Biochemist: The nanobody covers a patch of strands and loops on a cupin domain protein from Pirellulaceae. Both chains are numbered sequentially, with no antibody scheme.

Target: MSTLAQPGTAIDVGPLGAAFAEASPGILLKTDAMKVRRLIISKGKEIPEHKATGEITVHCIEGNVLFHCLGNSIELTAGKLLYLPAGELHAVTARENSTLLVTMLSAN

Starting binder: QVQLVESGGGLVQVGGSLRLSCVVSGSVSEFNTMGWYRQAPGKRREMVADINFEDDADYAGSVKGRFTISRDNAKKTSYLQMNNVKPEDTGVYYCRLRFKRSYWGQGTQVTVSS

Here is the predicted structure of the unmutated complex.
Amino acid sequence: MSTLAQPGTAIDVGPLGAAFAEASPGILLKTDAMKVRRLIISKGKEIPEHKATGEITVHCIEGNVLFHCLGNSIELTAGKLLYLPAGELHAVTARENSTLLVTMLSAN
Amino acid sequence: QVQLVESGGGLVQVGGSLRLSCVVSGSVSEFNTMGWYRQAPGKRREMVADINFEDDADYAGSVKGRFTISRDNAKKTSYLQMNNVKPEDTGVYYCRLRFKRSYWGQGTQVTVSS
Repeated sequence: MSTLAQPGTAIDVGPLGAAFAEASPGILLKTDAMKVRRLIISKGKEIPEHKATGEITVHCIEGNVLFHCLGNSIELTAGKLLYLPAGELHAVTARENSTLLVTMLSAN
Repeated sequence: QVQLVESGGGLVQVGGSLRLSCVVSGSVSEFNTMGWYRQAPGKRREMVADINFEDDADYAGSVKGRFTISRDNAKKTSYLQMNNVKPEDTGVYYCRLRFKRSYWGQGTQVTVSS
């Protein structure tokens, strides 16, 4: 389910907490220049290795993930933000129920 | 357990349009990449388009600008919109879903006639 936010309207992206199991992931906003998406990853699940066509930031809102990139594994917990250039391979392993806010810039 | 069923294939005139659908059944991670491949007689299977879980699409050069891949995660379905079809687009079109391994449909025939 995809419901795009209107300009000037606040989007609640805080921790889901008890609502985690019933929350729907999706694109929160999309413009020609950028896309913001909420990823909801249950404990023990993984996102296999892939790359984005544009630059991304990954902001951990709640939980604990291992972010695999650049030959390393980086722990992201609530409040942490990570940047990757376009085309960098990455994978994610959720050590706890986790919510990530991902912003992607469009490629030229 | 995971099954992919293609539909929408058939006969289409040169310059015409056709839309293929692939419905996924069974339990599979949403963090997948869906794609379409094709195979003409006597040739190897080739990638046509894919689209990852972030809606980033990639296309073979031969179809860029004519075909559009999309996905509907609520319906567990991918679509291939084929516009301005050419004789070289004739072949069996296979749906692919990739998450750690690949799952393939049985294929749907597309035949472009002049």

Structural biologist: That patch has a hydrophobic stretch, Leu39, Ile41 and Ile47, along with basic Lys35 and Arg37 and acidic Glu46. Every structure and binding outcome here is a computer prediction, not a measurement.

Biochemist: Is binding impaired by F31L, in CDR1?

Structural biologist: Yes, it's predicted to be impaired, so the starting design remains the running best. The binder's Phe31 rests against target Ile41 and Ile47, while the leucine variant can't be placed reliably. Leucine is hydrophobic too, but probably lacks the ring's reach and flat face.

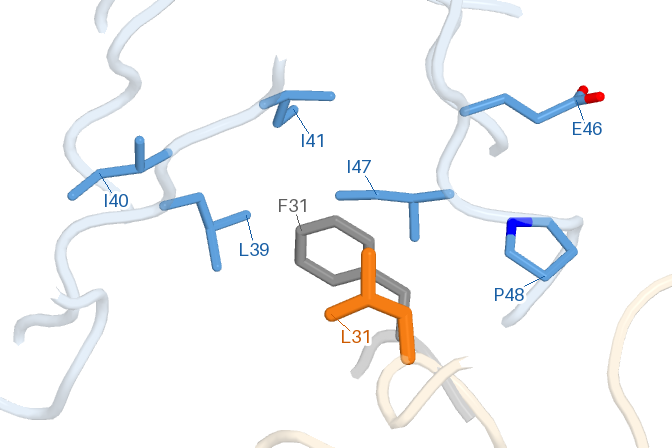
F31L near target Ile41 and Ile47, with the old side chain gray, the new one orange and target residues blue. Throughout, dashed lines are the polar contacts of just the one model drawn; the description keeps to bonds found in a majority of the models.

Biochemist: True or false: with D56N, in CDR2, the binder no longer binds as well as the running best.

Structural biologist: True, predicted binding is weaker. Asp56 forms a salt bridge with target Lys35 and touches Thr53 and Met104. Asparagine keeps the shape without the charge, which may matter in this arrangement, but no dependable complex emerges to confirm that.

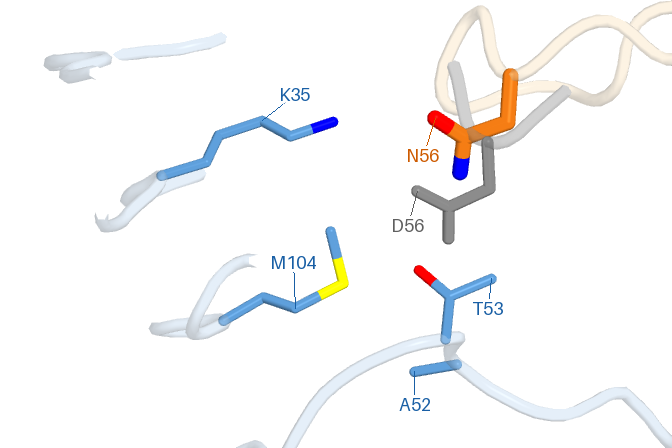
D56N with target Lys35, Thr53 and Met104.

Biochemist: Before I put E54L on the order sheet, does it hurt binding?

Structural biologist: No, it's predicted to help, and it becomes the running best. Leu54, in CDR2, keeps glutamate's backbone hydrogen bond to target Lys35 and adds contact with Leu39, so a nonpolar side chain seems to fit better. The binder's Asp55 also gains a backbone hydrogen bond to Lys35, while its Phe53 loses one to Arg37.

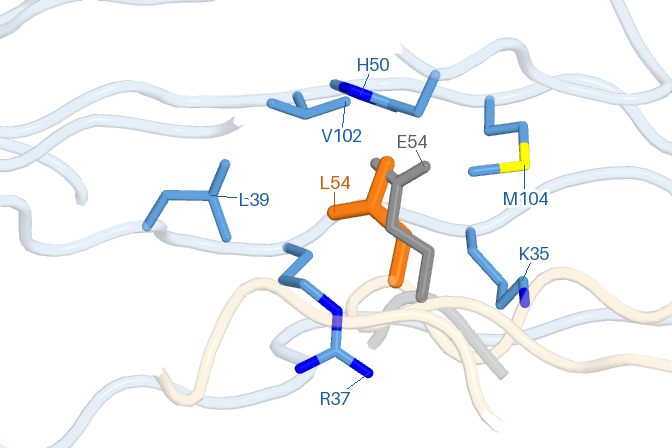
E54L with target Lys35, Arg37 and Leu39.

Biochemist: Does F31M/F53S lose or gain affinity relative to the running best?

Structural biologist: It loses a great deal of predicted affinity. Phe31 covers target Ile41 and Ile47, and Phe53, in CDR2, covers Leu39, Ile47 and His50. Without those rings, no convincing bound arrangement appears. The hydrophobic stretch is probably left poorly covered, though I can't divide the blame between the mutations.

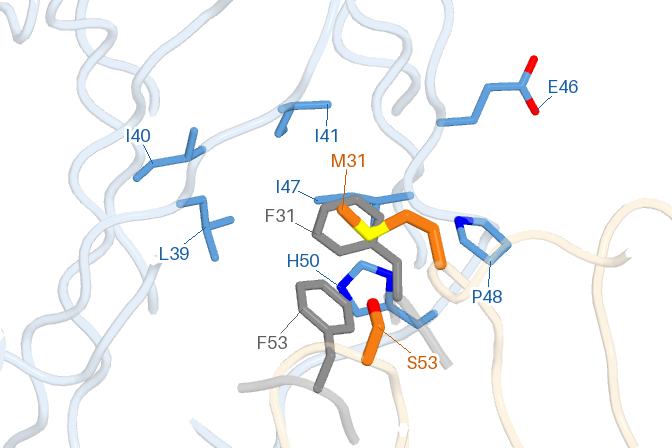
F31M/F53S with target Leu39, Ile41, Ile47 and His50.

Biochemist: What's D55K likely to do to binding?

Structural biologist: Likely diminish it sharply. In the running best, Asp55 has a backbone hydrogen bond to target Lys35 and a salt bridge with Arg37. The lysine variant has no trustworthy placement, presumably because it brings positive charge up to a positive site.

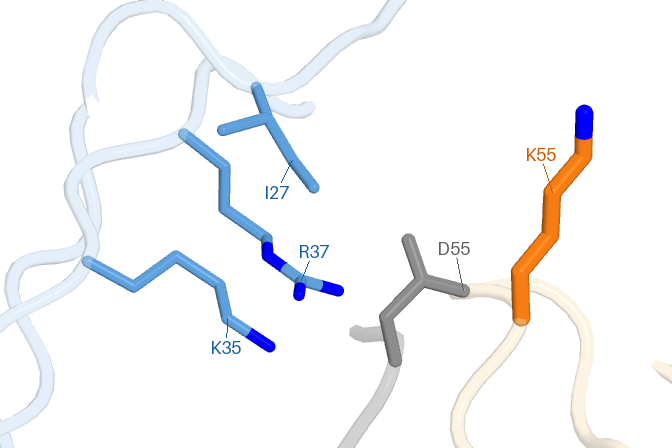
D55K with target Lys35 and Arg37.

Biochemist: Is binding impaired by F31Y/D56S?

Structural biologist: Not at all; predicted binding is enhanced, and both mutations join the running best. Tyr31 keeps target Ile47, trades Ile41 for Pro25 and Leu39, and hydrogen-bonds to the Ile40 backbone. Asp56 has by now shifted away from Lys35, and serine preserves its contact with Ala52 and Thr53, including the hydrogen bond to the Thr53 backbone. It gives up Met104 and the other bonding to Thr53.

Elsewhere in the binder, Glu30 reaches Pro25, Leu54 moves from Leu39 to Ala52, and Asp55 gains a salt bridge with Lys35, although Leu54 and Asp55 lose their backbone bonds to that lysine. This round alone can't credit either mutation.

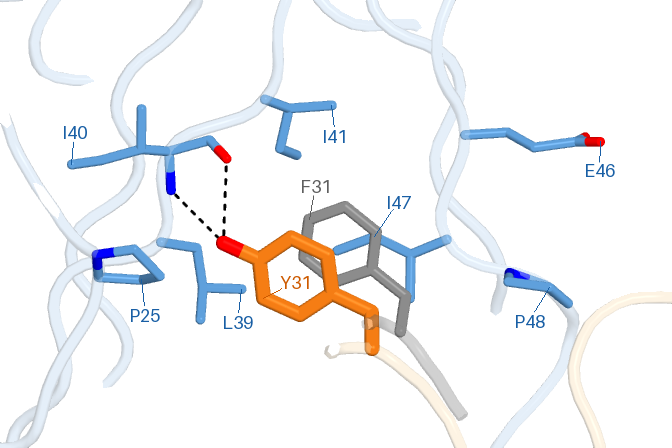
F31Y with target Pro25, Leu39, Ile40 and Ile47.

Biochemist: True or false: with F53M/F99L, the binder no longer binds as well as the running best.

Structural biologist: True, it's expected to bind less well. Met53 reaches the same target residues as phenylalanine: Leu39, Ile47 and His50. In CDR3, Leu99 only grazes Pro48, where Phe99 sits snugly. Rings stack well on proline, so that could be the cost, but methionine may also fit less closely.

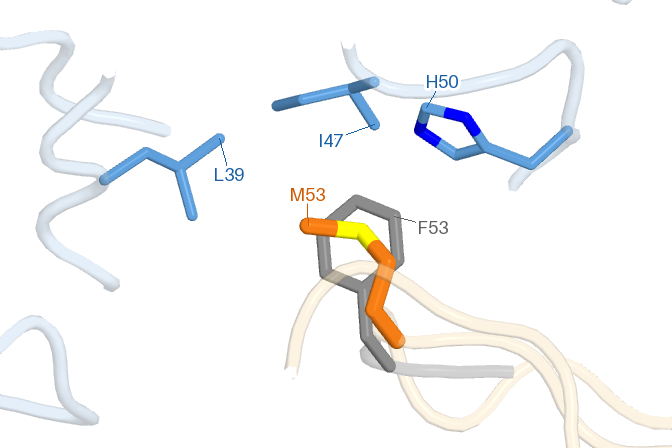
F53M with target Leu39, Ile47 and His50.

Biochemist: Before I order E30K/F53P, does it hurt binding?

Structural biologist: Yes, predicted binding suffers badly, and the binder finds no clear seat. Glu30, in CDR1, leans on target Pro25, while Phe53 covers Leu39, Ile47 and His50. Proline removes the aromatic ring and constrains the CDR2 backbone, making it a plausible culprit, but the charge reversal could contribute.

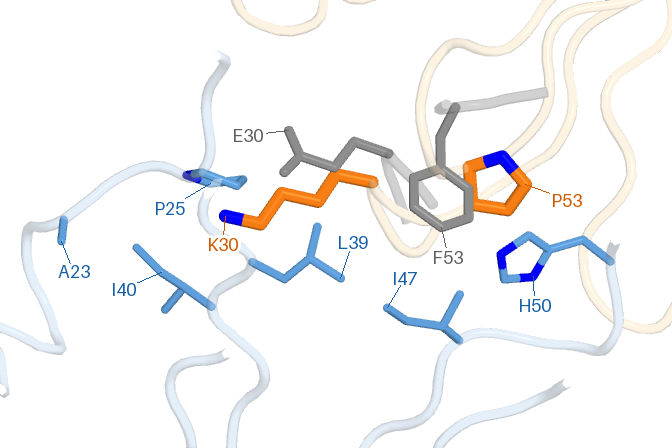
E30K/F53P with target Pro25, Leu39, Ile47 and His50.

Biochemist: Does K100R, in CDR3, lose or gain affinity?

Structural biologist: Neither, by prediction, so Lys100 stays. Both side chains lie along target Glu46 and form a salt bridge with it. Either long, positive residue seems to serve.

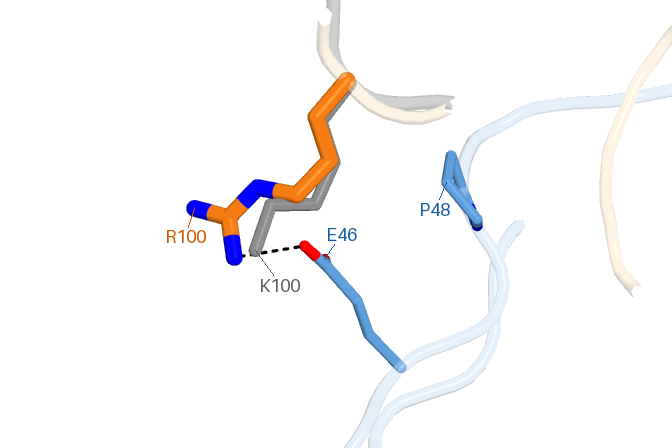
K100R with target Glu46 and Pro48.

Biochemist: What's Y31Q/K100R likely to do?

Structural biologist: Likely weaken binding severely, with no credible complex. K100R alone is neutral, which points to Y31Q. Glutamine can hydrogen-bond, but probably can't replace the tyrosine ring against target Pro25, Leu39 and Ile47.

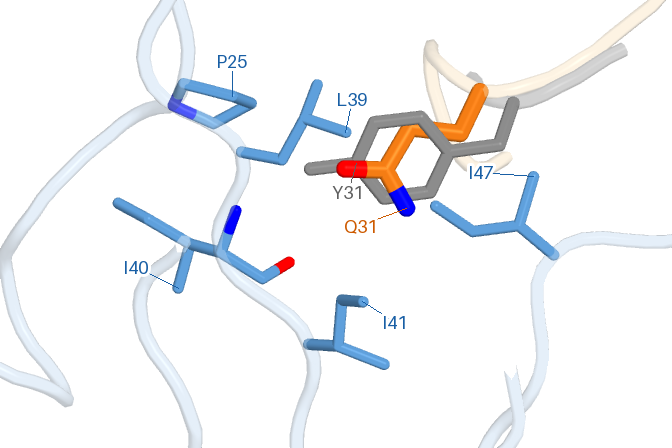
Y31Q with target Pro25, Leu39, Ile40 and Ile47.

Biochemist: Is binding impaired by E30Y?

Structural biologist: No, it's enhanced in the prediction, and this becomes the running best. Glu30 touches target Pro25, whereas Tyr30 extends over Gly26 as well. Glycine leaves the backbone exposed, and a flat ring probably suits that surface better than a carboxylate does.

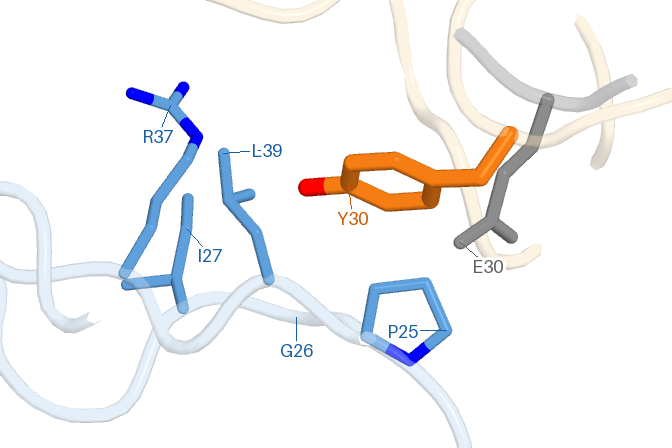
E30Y with target Pro25 and Gly26.

Biochemist: True or false: with L54D, the binder no longer binds as well as the running best.

Structural biologist: True, modelled binding drops. Leu54 now nestles against target Arg37, His50 and Ala52. Aspartate keeps the backbone hydrogen bond to Arg37 but exchanges that packing for Met104, and the binder's Asp58 loses its salt bridge with target Lys51. Leucine has beaten both acidic residues here, suggesting a preference for nonpolar bulk despite the nearby arginine.

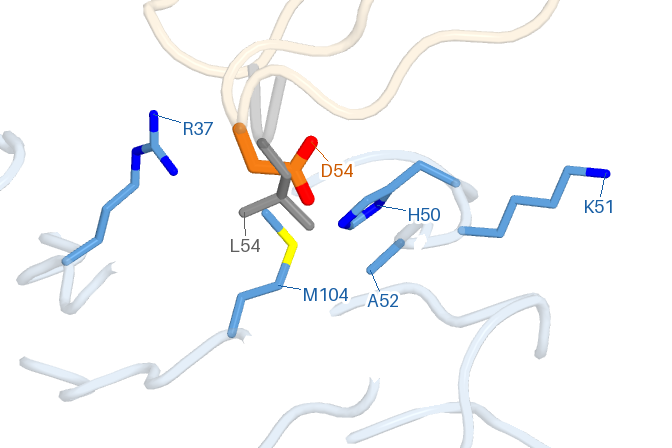
L54D with target Arg37, His50, Ala52 and Met104.

Biochemist: Before N52G/K100M goes on the order sheet, does it hurt binding?

Structural biologist: Yes, computed binding suffers. Asn52, in CDR2, hydrogen-bonds to the backbone of target Lys51, while glycine makes no lasting contact. Met100 touches Glu46 and Pro48 but can't form the salt bridge. The binder's Ser56 gains contact with Lys51 yet loses its hydrogen bond to Thr53, and Leu54 loses its bond to Arg37. Either mutation could be responsible.

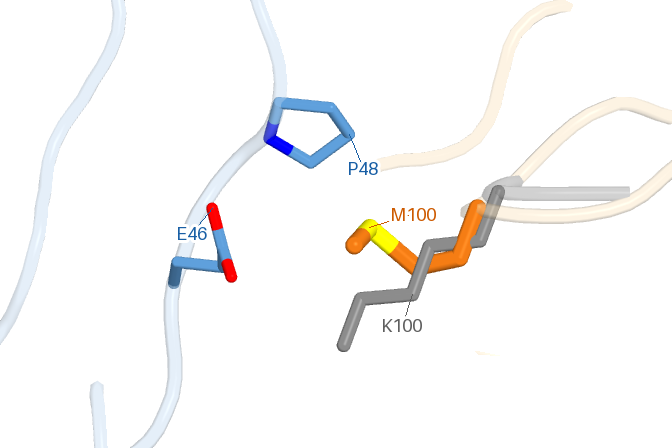
K100M with target Glu46 and Pro48.

Biochemist: Does Y31F/D55G lose or gain affinity?

Structural biologist: The predicted loss is large, and the binder's position becomes uncertain. Phenylalanine lacks the hydroxyl that presumably links Tyr31 to the target's Ile40 backbone. Glycine removes Asp55's salt bridges with Lys35 and Arg37 and may loosen the loop. Both could matter.

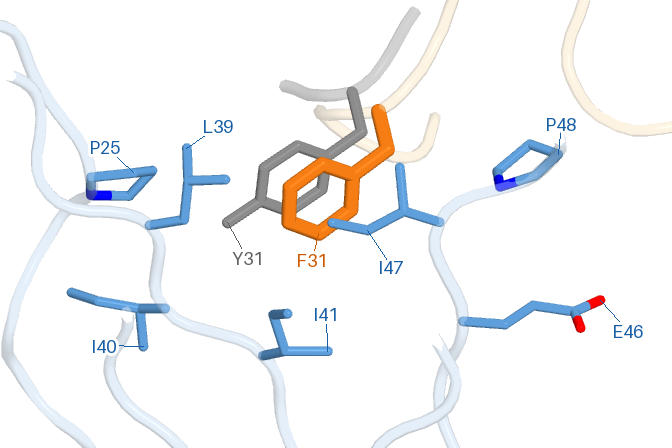
Y31F with target Pro25, Leu39, Ile40 and Ile47.

Biochemist: What's Y31F alone likely to do?

Structural biologist: Likely diminish binding, though less than the pair does, which implies that D55G carries its own cost. Phe31 keeps target Leu39 and Ile47 and picks up Ile41, but loses Pro25 and the Ile40 hydrogen bond. The binder's Tyr30 also slips off Gly26. The hydroxyl appears to help position CDR1.

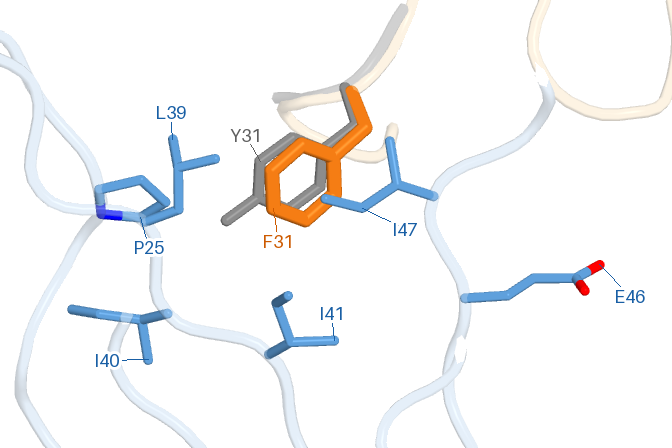
Y31F with target Pro25, Leu39, Ile40, Ile41 and Ile47.

Biochemist: Is binding impaired by Y31N?

Structural biologist: Yes, heavily, in the prediction, and no reliable complex forms. Asparagine is probably too short and polar to cover target Pro25, Leu39 and Ile47 while reaching Ile40. As with glutamine, hydrogen-bonding ability seems insufficient without the ring.

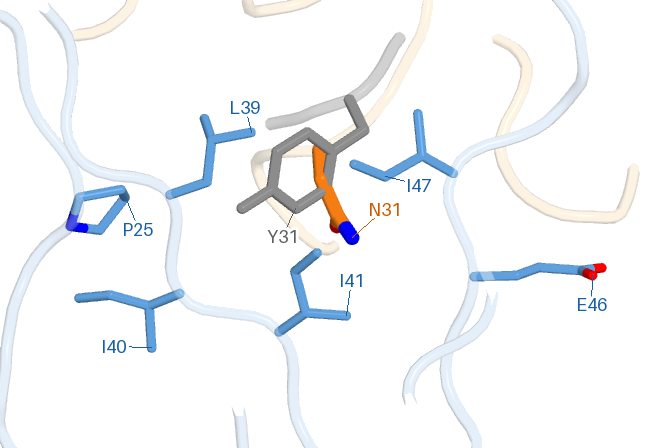
Y31N with target Pro25, Leu39, Ile40 and Ile47.

Biochemist: Which design comes out best overall?

Structural biologist: The one carrying E30Y/F31Y/E54L/D56S. It's predicted to bind far better than the start, though confidence in its interface is moderate.

Final binder: QVQLVESGGGLVQVGGSLRLSCVVSGSVSYYNTMGWYRQAPGKRREMVADINFLDSADYAGSVKGRFTISRDNAKKTSYLQMNNVKPEDTGVYYCRLRFKRSYWGQGTQVTVSS

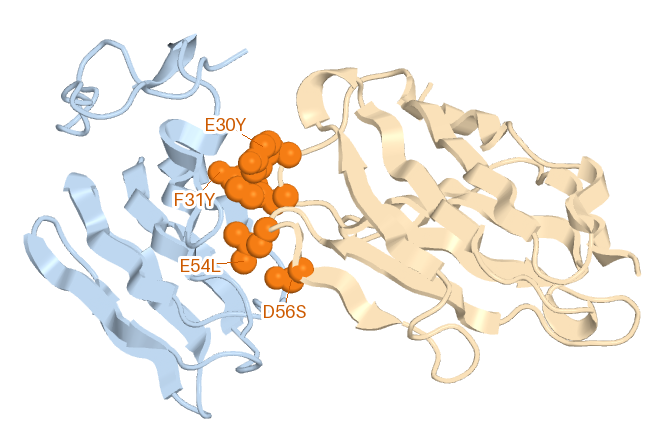
The final complex, with the target pale blue, the binder pale orange and side chains that differ from the start as orange spheres.

Biochemist: So what does this target want from a binder?

Structural biologist: The predictions favor aromatic cover for its hydrophobic surface. The clearest case is the binder's Tyr31, which lies over target Pro25, Leu39 and Ile47 and bonds to the Ile40 backbone. Tyr30 adds cover over Pro25 and Gly26. Phe53 against Leu39, Ile47 and His50, and Phe99 against Pro48, look worth keeping, though they change only in paired mutations.

Around those rings, the predictions favor nonpolar leucine at binder position 54, aspartate at 55 facing target Lys35 and Arg37, and lysine or arginine at 100 facing Glu46. The binder's Asn52, Ser56 and Asp58 supply polar links to the target's loop from Lys51 to Thr53, with their individual worth less certain. The changes to avoid are nonaromatic residues at binder position 31, acids at 54, lysine or glycine at 55, and probably serine or proline at 53.